Mutating a nanobody against a Flavobacterium T9SS sorting domain protein

The target was a T9SS type A sorting domain-containing protein from Flavobacterium, possibly just one domain of it: MNRTQVNTNFYTIYPNPSNNIVNIDLKDQENQPEKRATITGELFDMMGQSKSKVEISNNKATFSVRGLNKGIYVLKIHINDKVESHQIAVE

The starting nanobody, numbered sequentially along the chain, was: EVQLVESGGGLVQAGGSLRLSCAASGSTSGILIMGWYRQAPGKQRVVVASITNGGNAYYSNSVKGRFTISRDNAKNTVYLQMNSLKPEDTAVYYCWLLRSFDGDYWGQGTQVTVSS

Backbone model:
């Protein structure tokens, strides 16, 4: 029984830490998600509350963390049925 | 796939202590955050405490000062020391982890019951 291993993330997130704008960009031009994929990002605090939502178009997006309490957040990027997750430090 | 195995739940009198443990096994690379959620009867599952792979701990307001989360990265194990327990802490406690490559994993839950 074989399962597809997803051990690579498609996106890089910067700056991290951030106090203003966070960028989502393709990490490797030769490793892209499926062209027709619906790709969304959602930022959660450590209590599980959603703080921001963004659609990722052309493998790029930006969102603001201005006004969020300092601390650790989780950005979940949904690529159809797949998820990649990133820690974001807000300072 | 990641498997989470919880232990340490049970019945305790108010003011007492319990220590929960949860070990992760299987595909354990890329674990970012481990933690504990709880679900009281008729309520939504809510975060209790979480800890990053760098050791930054986070607590819900209802447990700050009474509960301590810790983590042994070599054993992929997270612990919850619960002191000064109250009847309001009665819930099923779920071990949880976030893996960067494929999202969330949940334990089966362990019952904690605090009698008045």
């Amino acid at each position: 029984m074989n399962r597809t291993q997803v051990n690579t993330n498609f996106y890089t997130i910067y700056p991290n830490p951030s106090n203003n704008i966070v960028n989502i960009d393709l990490k490797d031009q030769e490793n892209q998600p499926e062209k027709r994929a619906t790709i969304t990002g959602e930022l959660f605090d450590m209590m599980g509350q959603s703080k921001s939502k963004v659609e990722i178009s052309n493998n790029k997006a930006t969102f603001s963390v201005r006004g969020l309490n300092k601390g650790i957040y989780v950005l979940k990027i949904h690529i159809n049925d797949k998820v990649e997750s990133h820690q974001i430090a807000v300072e | 796939e990641v498997q989470l195995v919880e232990s340490g739940g049970g019945l305790v009198q108010a003011g007492g202590s319990l220590r929960l443990s949860c070990a992760a096994s299987g595909s354990t690379s890329g674990i970012l955050i481990m933690g504990w959620y709880r679900q009281a009867p008729g309520k939504q599952r809510v975060v209790v405490a979480s800890i990053t792979n760098g050791g930054n701990a986070y607590y819900s307001n209802s447990v700050k000062g009474r509960f301590t989360i810790s983590r042994d990265n070599a054993k992929n194990t997270v612990y919850l020391q619960m002191n000064s327990l109250k009847p309001e802490d009665t819930a099923v406690y779920y071990c949880w982890l976030l893996r960067s490559f494929d999202g969330d994993y949940w334990g089966q839950g362990t019952q904690v019951t605090v009698s008045s």

All structures and outcomes here came from computational prediction rather than measurement, and real binding may differ.

Round 1, N53Q+R99L, was a predicted regression from the starting design. In the binder's CDR2, N53 had hydrogen bonded to target Q87, whereas the longer glutamine found no steady partner. In CDR3, R99 had hydrogen bonded to target N7, which a leucine side chain cannot do, and L99 only grazed target S85. Either loss could have mattered, and the start remained the incumbent.

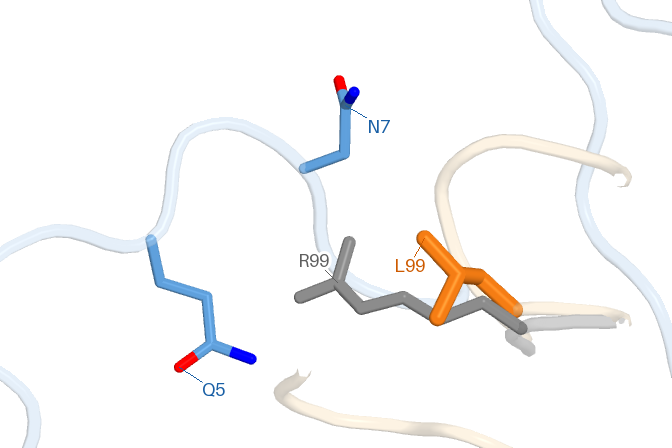
R99L near target Q5 and N7, with the old side chain gray, the new one orange and target residues blue. The close-ups each come from a single predicted structure, whose polar contacts are dashed; some don't hold up in repeat predictions, and the text doesn't count them.

In round 2, S50V+T52S was predicted to be beneficial for binding. Both positions sit in CDR2. S50 had only brushed target M46, but valine rested against it, a sensible pairing of nonpolar side chains. The smaller S52 gave up threonine's contact with target I72 and lightly touched M46 and Q87. Elsewhere, binder S100 gained hydrogen bonds to target N9 and the S85 backbone, while binder D104 lost its salt bridge to target K76. The pair, whose separate contributions were unknown, was carried forward in the new incumbent.

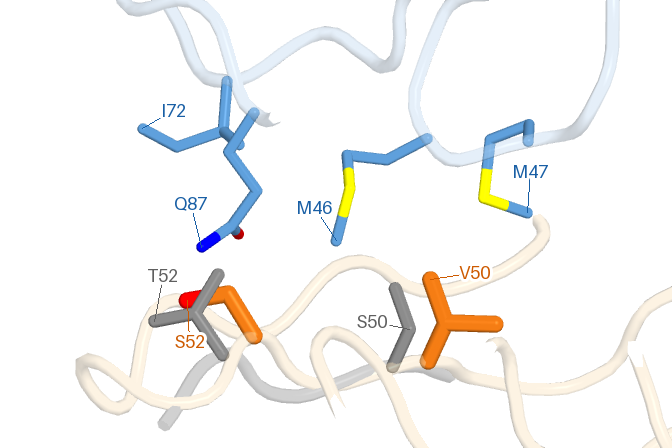
S50V+T52S with target M46, M47, I72 and Q87.

Under Y58F+F101L, in round 3, modelled binding was far worse. F58 in CDR2 still lay against target M46 but, without the hydroxyl, lost tyrosine's hydrogen bond to the I72 backbone. In CDR3, F101 had covered target N7, T8 and N9, while leucine reached only T8. Binder S29, N56 and S100 also lost contacts, although the D104 salt bridge returned.

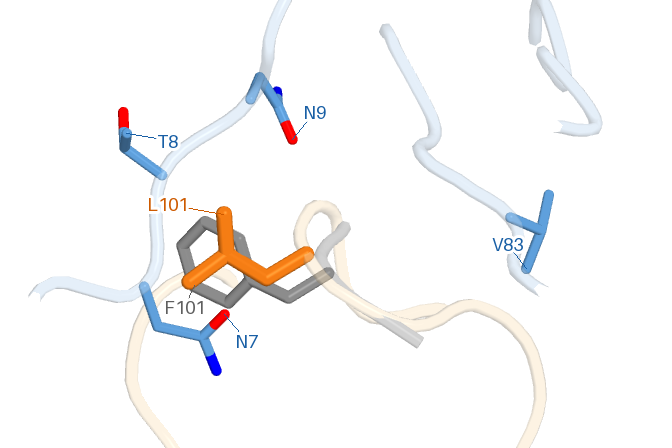
F101L with target N7, T8, N9 and V83.

Round 4's S100Y+D102L variant was a drop, expected to bind far worse. S100 had tied CDR3 to the target's strand through a backbone-to-backbone hydrogen bond with S85, alongside its bonds to N9 and that same backbone. D102 had merely skimmed target V83. The variant could not be placed reliably, so there were no new contacts to read, though a tyrosine may have been too bulky for serine's spot.

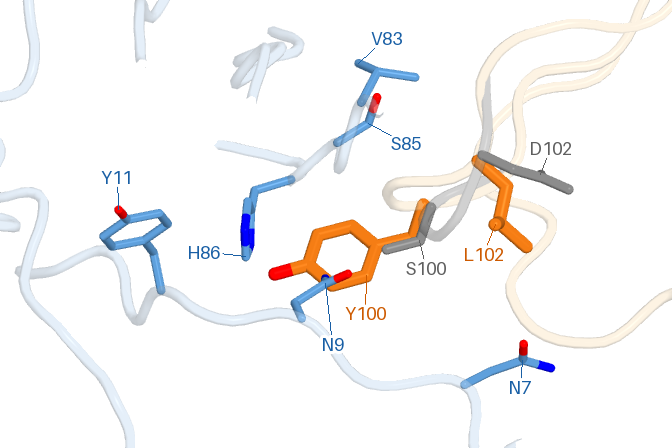
S100Y+D102L laid onto the earlier design's pose, with target N7, N9, Y11, V83, S85 and H86.

With F101L alone in place for round 5, predicted binding fell. This time leucine reached target N7, T8 and N9, as phenylalanine had. Binder S29 lost its hydrogen bond to N7, and Y58 picked up contact with target I72. A broad, flat ring probably suited this loop better than a branched chain. The fall was smaller than in round 3, suggesting that Y58F had added to the damage there.

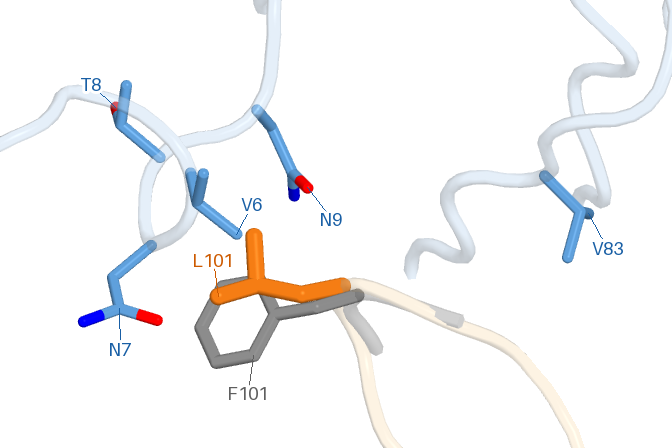
F101L with target V6, N7, T8, N9 and V83.

Round 6, L32Y+N53D, was a large predicted regression from the incumbent. L32 in CDR1 had leaned on target S85 and H86, and N53 had hydrogen bonded to Q87. No trustworthy binding arrangement emerged. Tyrosine added bulk against the strand, and aspartate replaced a hydrogen bond donor with a negative charge, so either was a plausible culprit.

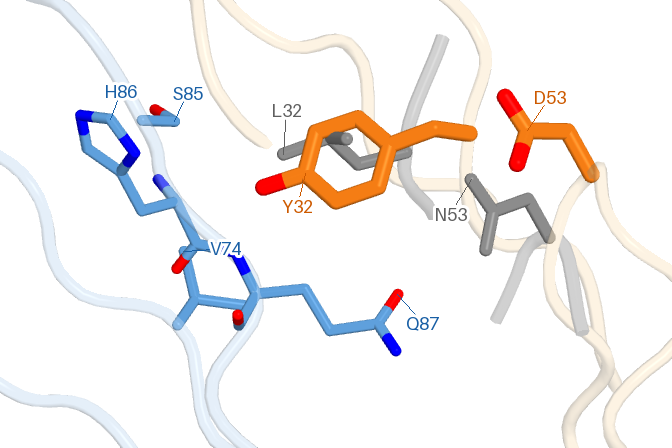
L32Y+N53D with target V74, S85, H86 and Q87.

In round 7, R99V was strongly detrimental to computed binding. In the incumbent, R99 made only glancing contact with target N7 and S85, and valine kept just the touch on S85. The larger changes were elsewhere: binder S29 lost its bond to N7, and S100 lost the bonds gained in round 2, while D104 regained K76. Arginine may have helped position the neighboring residues, since its own contacts hardly explained so large a loss.

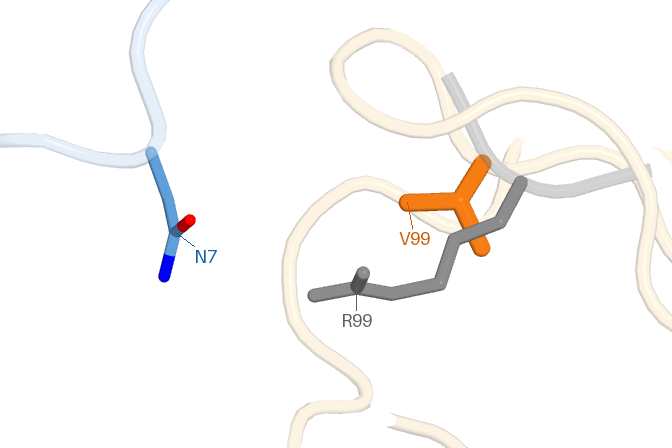
R99V beside target N7.

Under S100L, in round 8, predicted binding was far worse. Serine's hydrogen bonds to target N9 and S85 gave way to a complex with no dependable placement. This mutation stood alone, so changing position 100 was enough to do the damage. Leucine is larger and has no hydroxyl, and the site probably needed something small and polar.

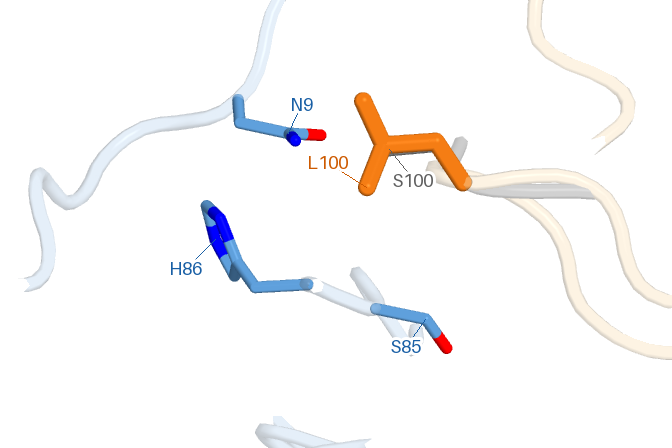
S100L laid onto the earlier design's pose, with target N9, S85 and H86.

Round 9's S52Y+Y58M variant was a drop, modelled as binding far worse. Y52 reached target I72, where serine had only brushed M46 and Q87. M58 stayed against M46 but lacked tyrosine's bond to the I72 backbone. Binder W96 gained contact with M46 and the D104 salt bridge reappeared, but L32 came off target S85, N56 off I72 and S100 off N9. The big ring at 52 may have shifted the fit, though it was never tested alone.

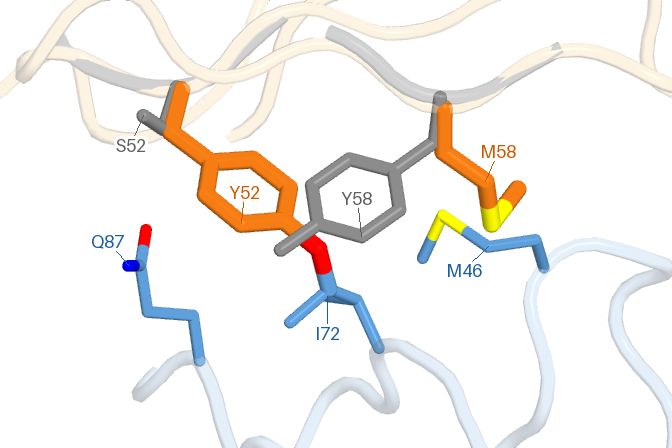
S52Y+Y58M with target M46, I72 and Q87, the old binder laid onto the new pose.

With N56F+S100Q in place for round 10, expected binding fell sharply. F56 in CDR2 sat against target I72 just as asparagine had. Q100 kept the backbone pairing with S85 but lost serine's other hydrogen bonds, to N9 and the S85 backbone. New contacts from binder Y58 to I72 and D104 to K76 did not compensate. Polarity alone seemed insufficient at 100, although N56F could have shared the blame.

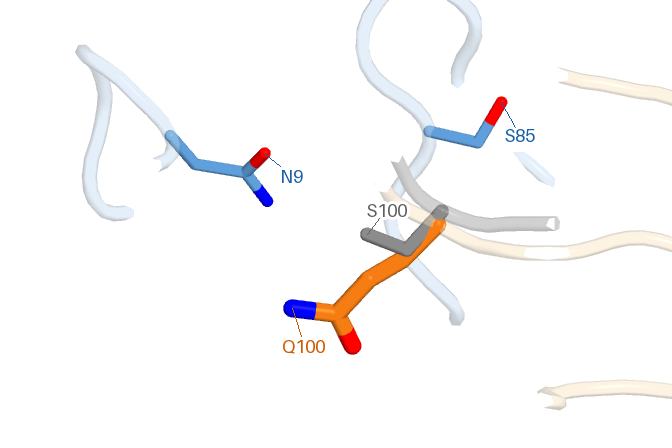
S100Q with target N9 and S85.

Round 11, S52P+R99A, was a predicted regression from the incumbent. Proline traded serine's light contacts for a firmer one with target I72, and A99 only grazed S85. Backbone hydrogen bonds formed from binder N53 to target Q87 and from D102 to V83, and the D104 salt bridge returned. However, N56 left I72, and the S29 bond to N7 and S100 bond to N9 both vanished. Those same bonds had gone with R99V, again hinting at a supporting role for arginine.

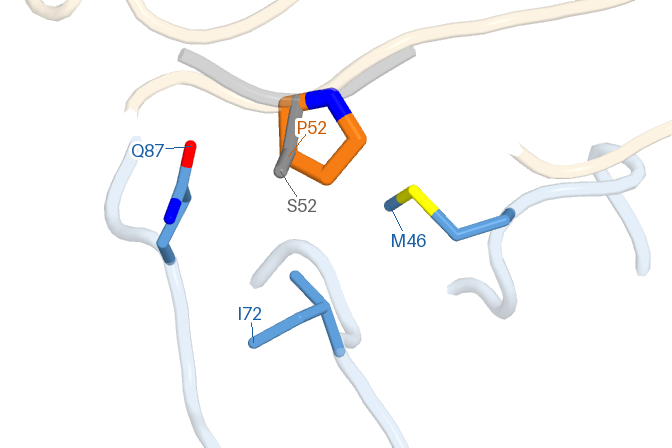
S52P with target M46, I72 and Q87.

In round 12, N53E+S100Y was predicted to be highly detrimental. The mutations replaced the residues bonded to target Q87 and to N9 and S85, and the binder found no convincing position. That fitted the earlier trouble with larger residues at 100, and left the effect of glutamate at 53 unresolved.

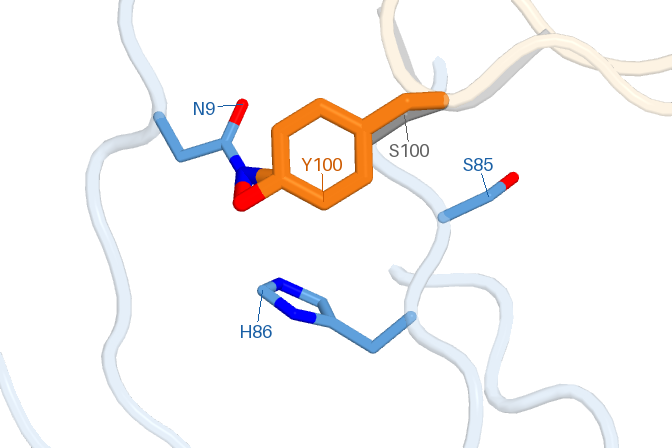
S100Y with target N9, S85 and H86.

Under L32N+S100Q, in round 13, computed binding was far worse. A polar amide replaced the leucine lying on target S85 and H86, while glutamine displaced the serine bonded to N9 and S85. The binder's placement became uncertain. Q100 had still allowed a defined complex in round 10, so disturbing both contacts with this strand may have been too much.

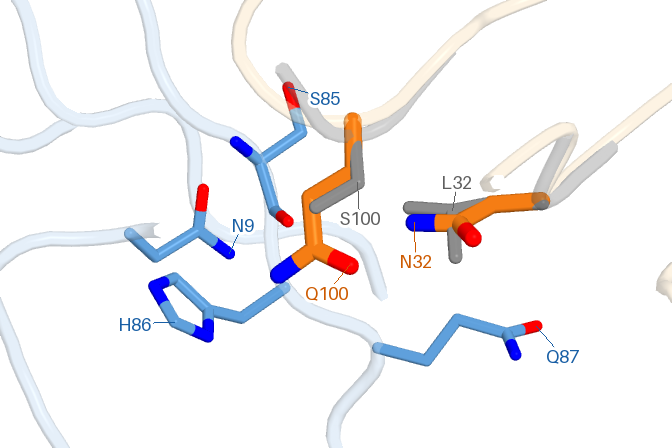
L32N+S100Q laid onto the earlier design's pose, with target N9, S85, H86 and Q87.

Round 14's I33D+I51P variant was a drop, predicted to bind far worse. I33 in CDR1 had nestled against target M46 and V74, while I51 in CDR2 only skimmed M46. No reliable complex was obtained. Aspartate would have put a charge against a greasy patch, and proline could have distorted the binder's backbone, but their effects could not be separated.

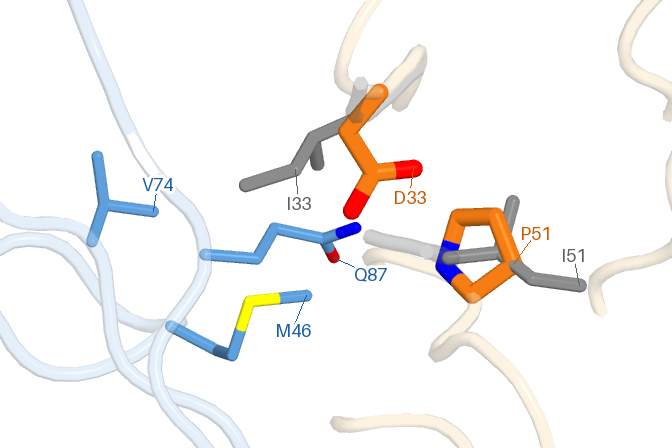
I33D+I51P laid onto the earlier design's pose, with target M46, V74 and Q87.

With L98Q in place for round 15, modelled binding fell steeply. L98 in CDR3 had pressed against target V74, K76 and S85, and with glutamine the binder had no well-defined position. Since the side chains are similar in size, the likely problem was burying a polar amide where leucine had supplied a hydrophobic surface.

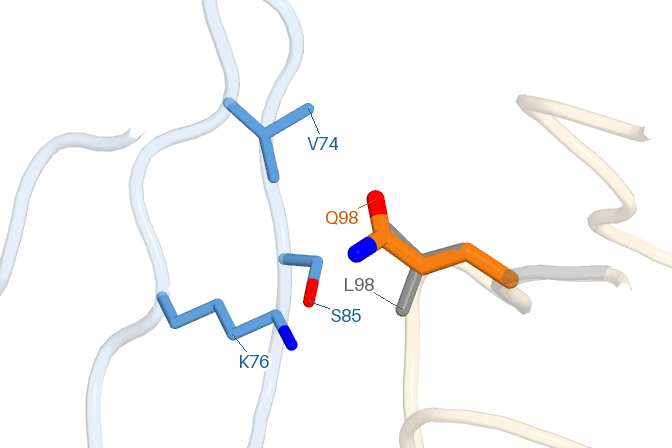
L98Q laid onto the earlier design's pose, with target V74, K76 and S85.

Round 16, Y58E, was a large predicted improvement on the incumbent. Glutamate gave up tyrosine's hydrogen bond to the target I72 backbone but lay against both M46 and M47, and binder S52 settled onto M46. No salt bridge accounted for the gain. Removing the ring may have let CDR2 fit more closely, but phenylalanine and methionine at 58 had appeared only in losing pairs, and the contacts did not fully explain why glutamate did so well. The mutation was kept.

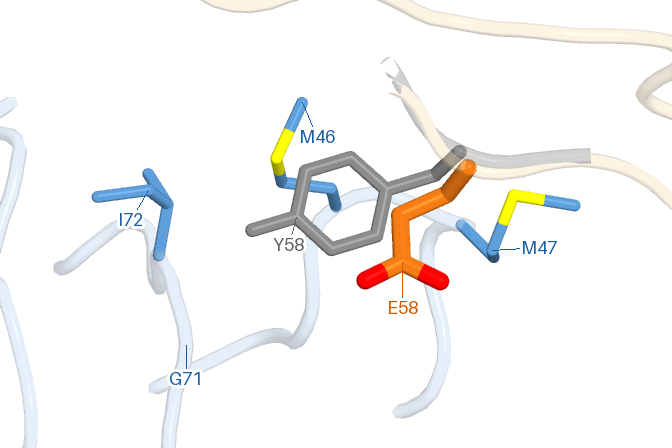
Y58E with target M46, M47, G71 and I72.

The best design overall carried S50V+T52S+Y58E, had a confidently modelled interface and was predicted to bind far better than the start: EVQLVESGGGLVQAGGSLRLSCAASGSTSGILIMGWYRQAPGKQRVVVAVISNGGNAEYSNSVKGRFTISRDNAKNTVYLQMNSLKPEDTAVYYCWLLRSFDGDYWGQGTQVTVSS

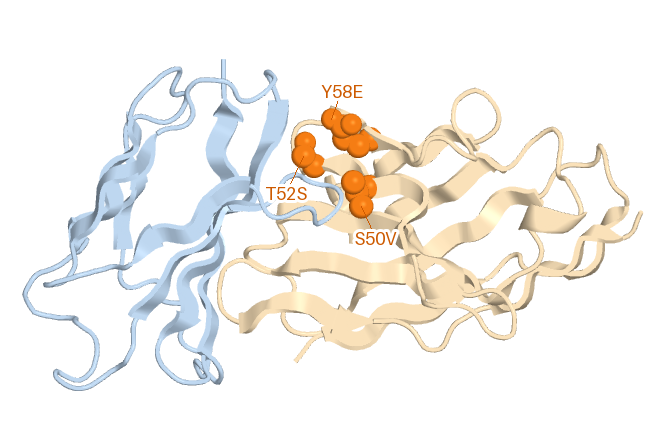
The whole final complex, with the target pale blue, the binder pale orange and side chains that differ from the start as orange spheres.

The predictions favored a binder that covered the target's hydrophobic M46, M47, I72 and V74 while hydrogen bonding to its S85 to Q87 strand and N7 to N9 loop. On the hydrophobic side, that meant nonpolar side chains at binder positions 33, 47, 50 and especially 98, with a small serine at 52 and glutamate at 58. Along the strand and loop, it meant a small hydroxyl-bearing residue at 100, an aromatic ring at 101, arginine at 99 and the S29 bond to target N7. L32 and N53 also looked worth keeping, though they were only changed in pairs.

The predictions argued against enlarging S100, making L98 polar or swapping R99 for a shorter nonpolar residue. They also gave no reason to chase the salt bridge from binder D104 to target K76, which kept returning in weaker variants and was absent from the best design.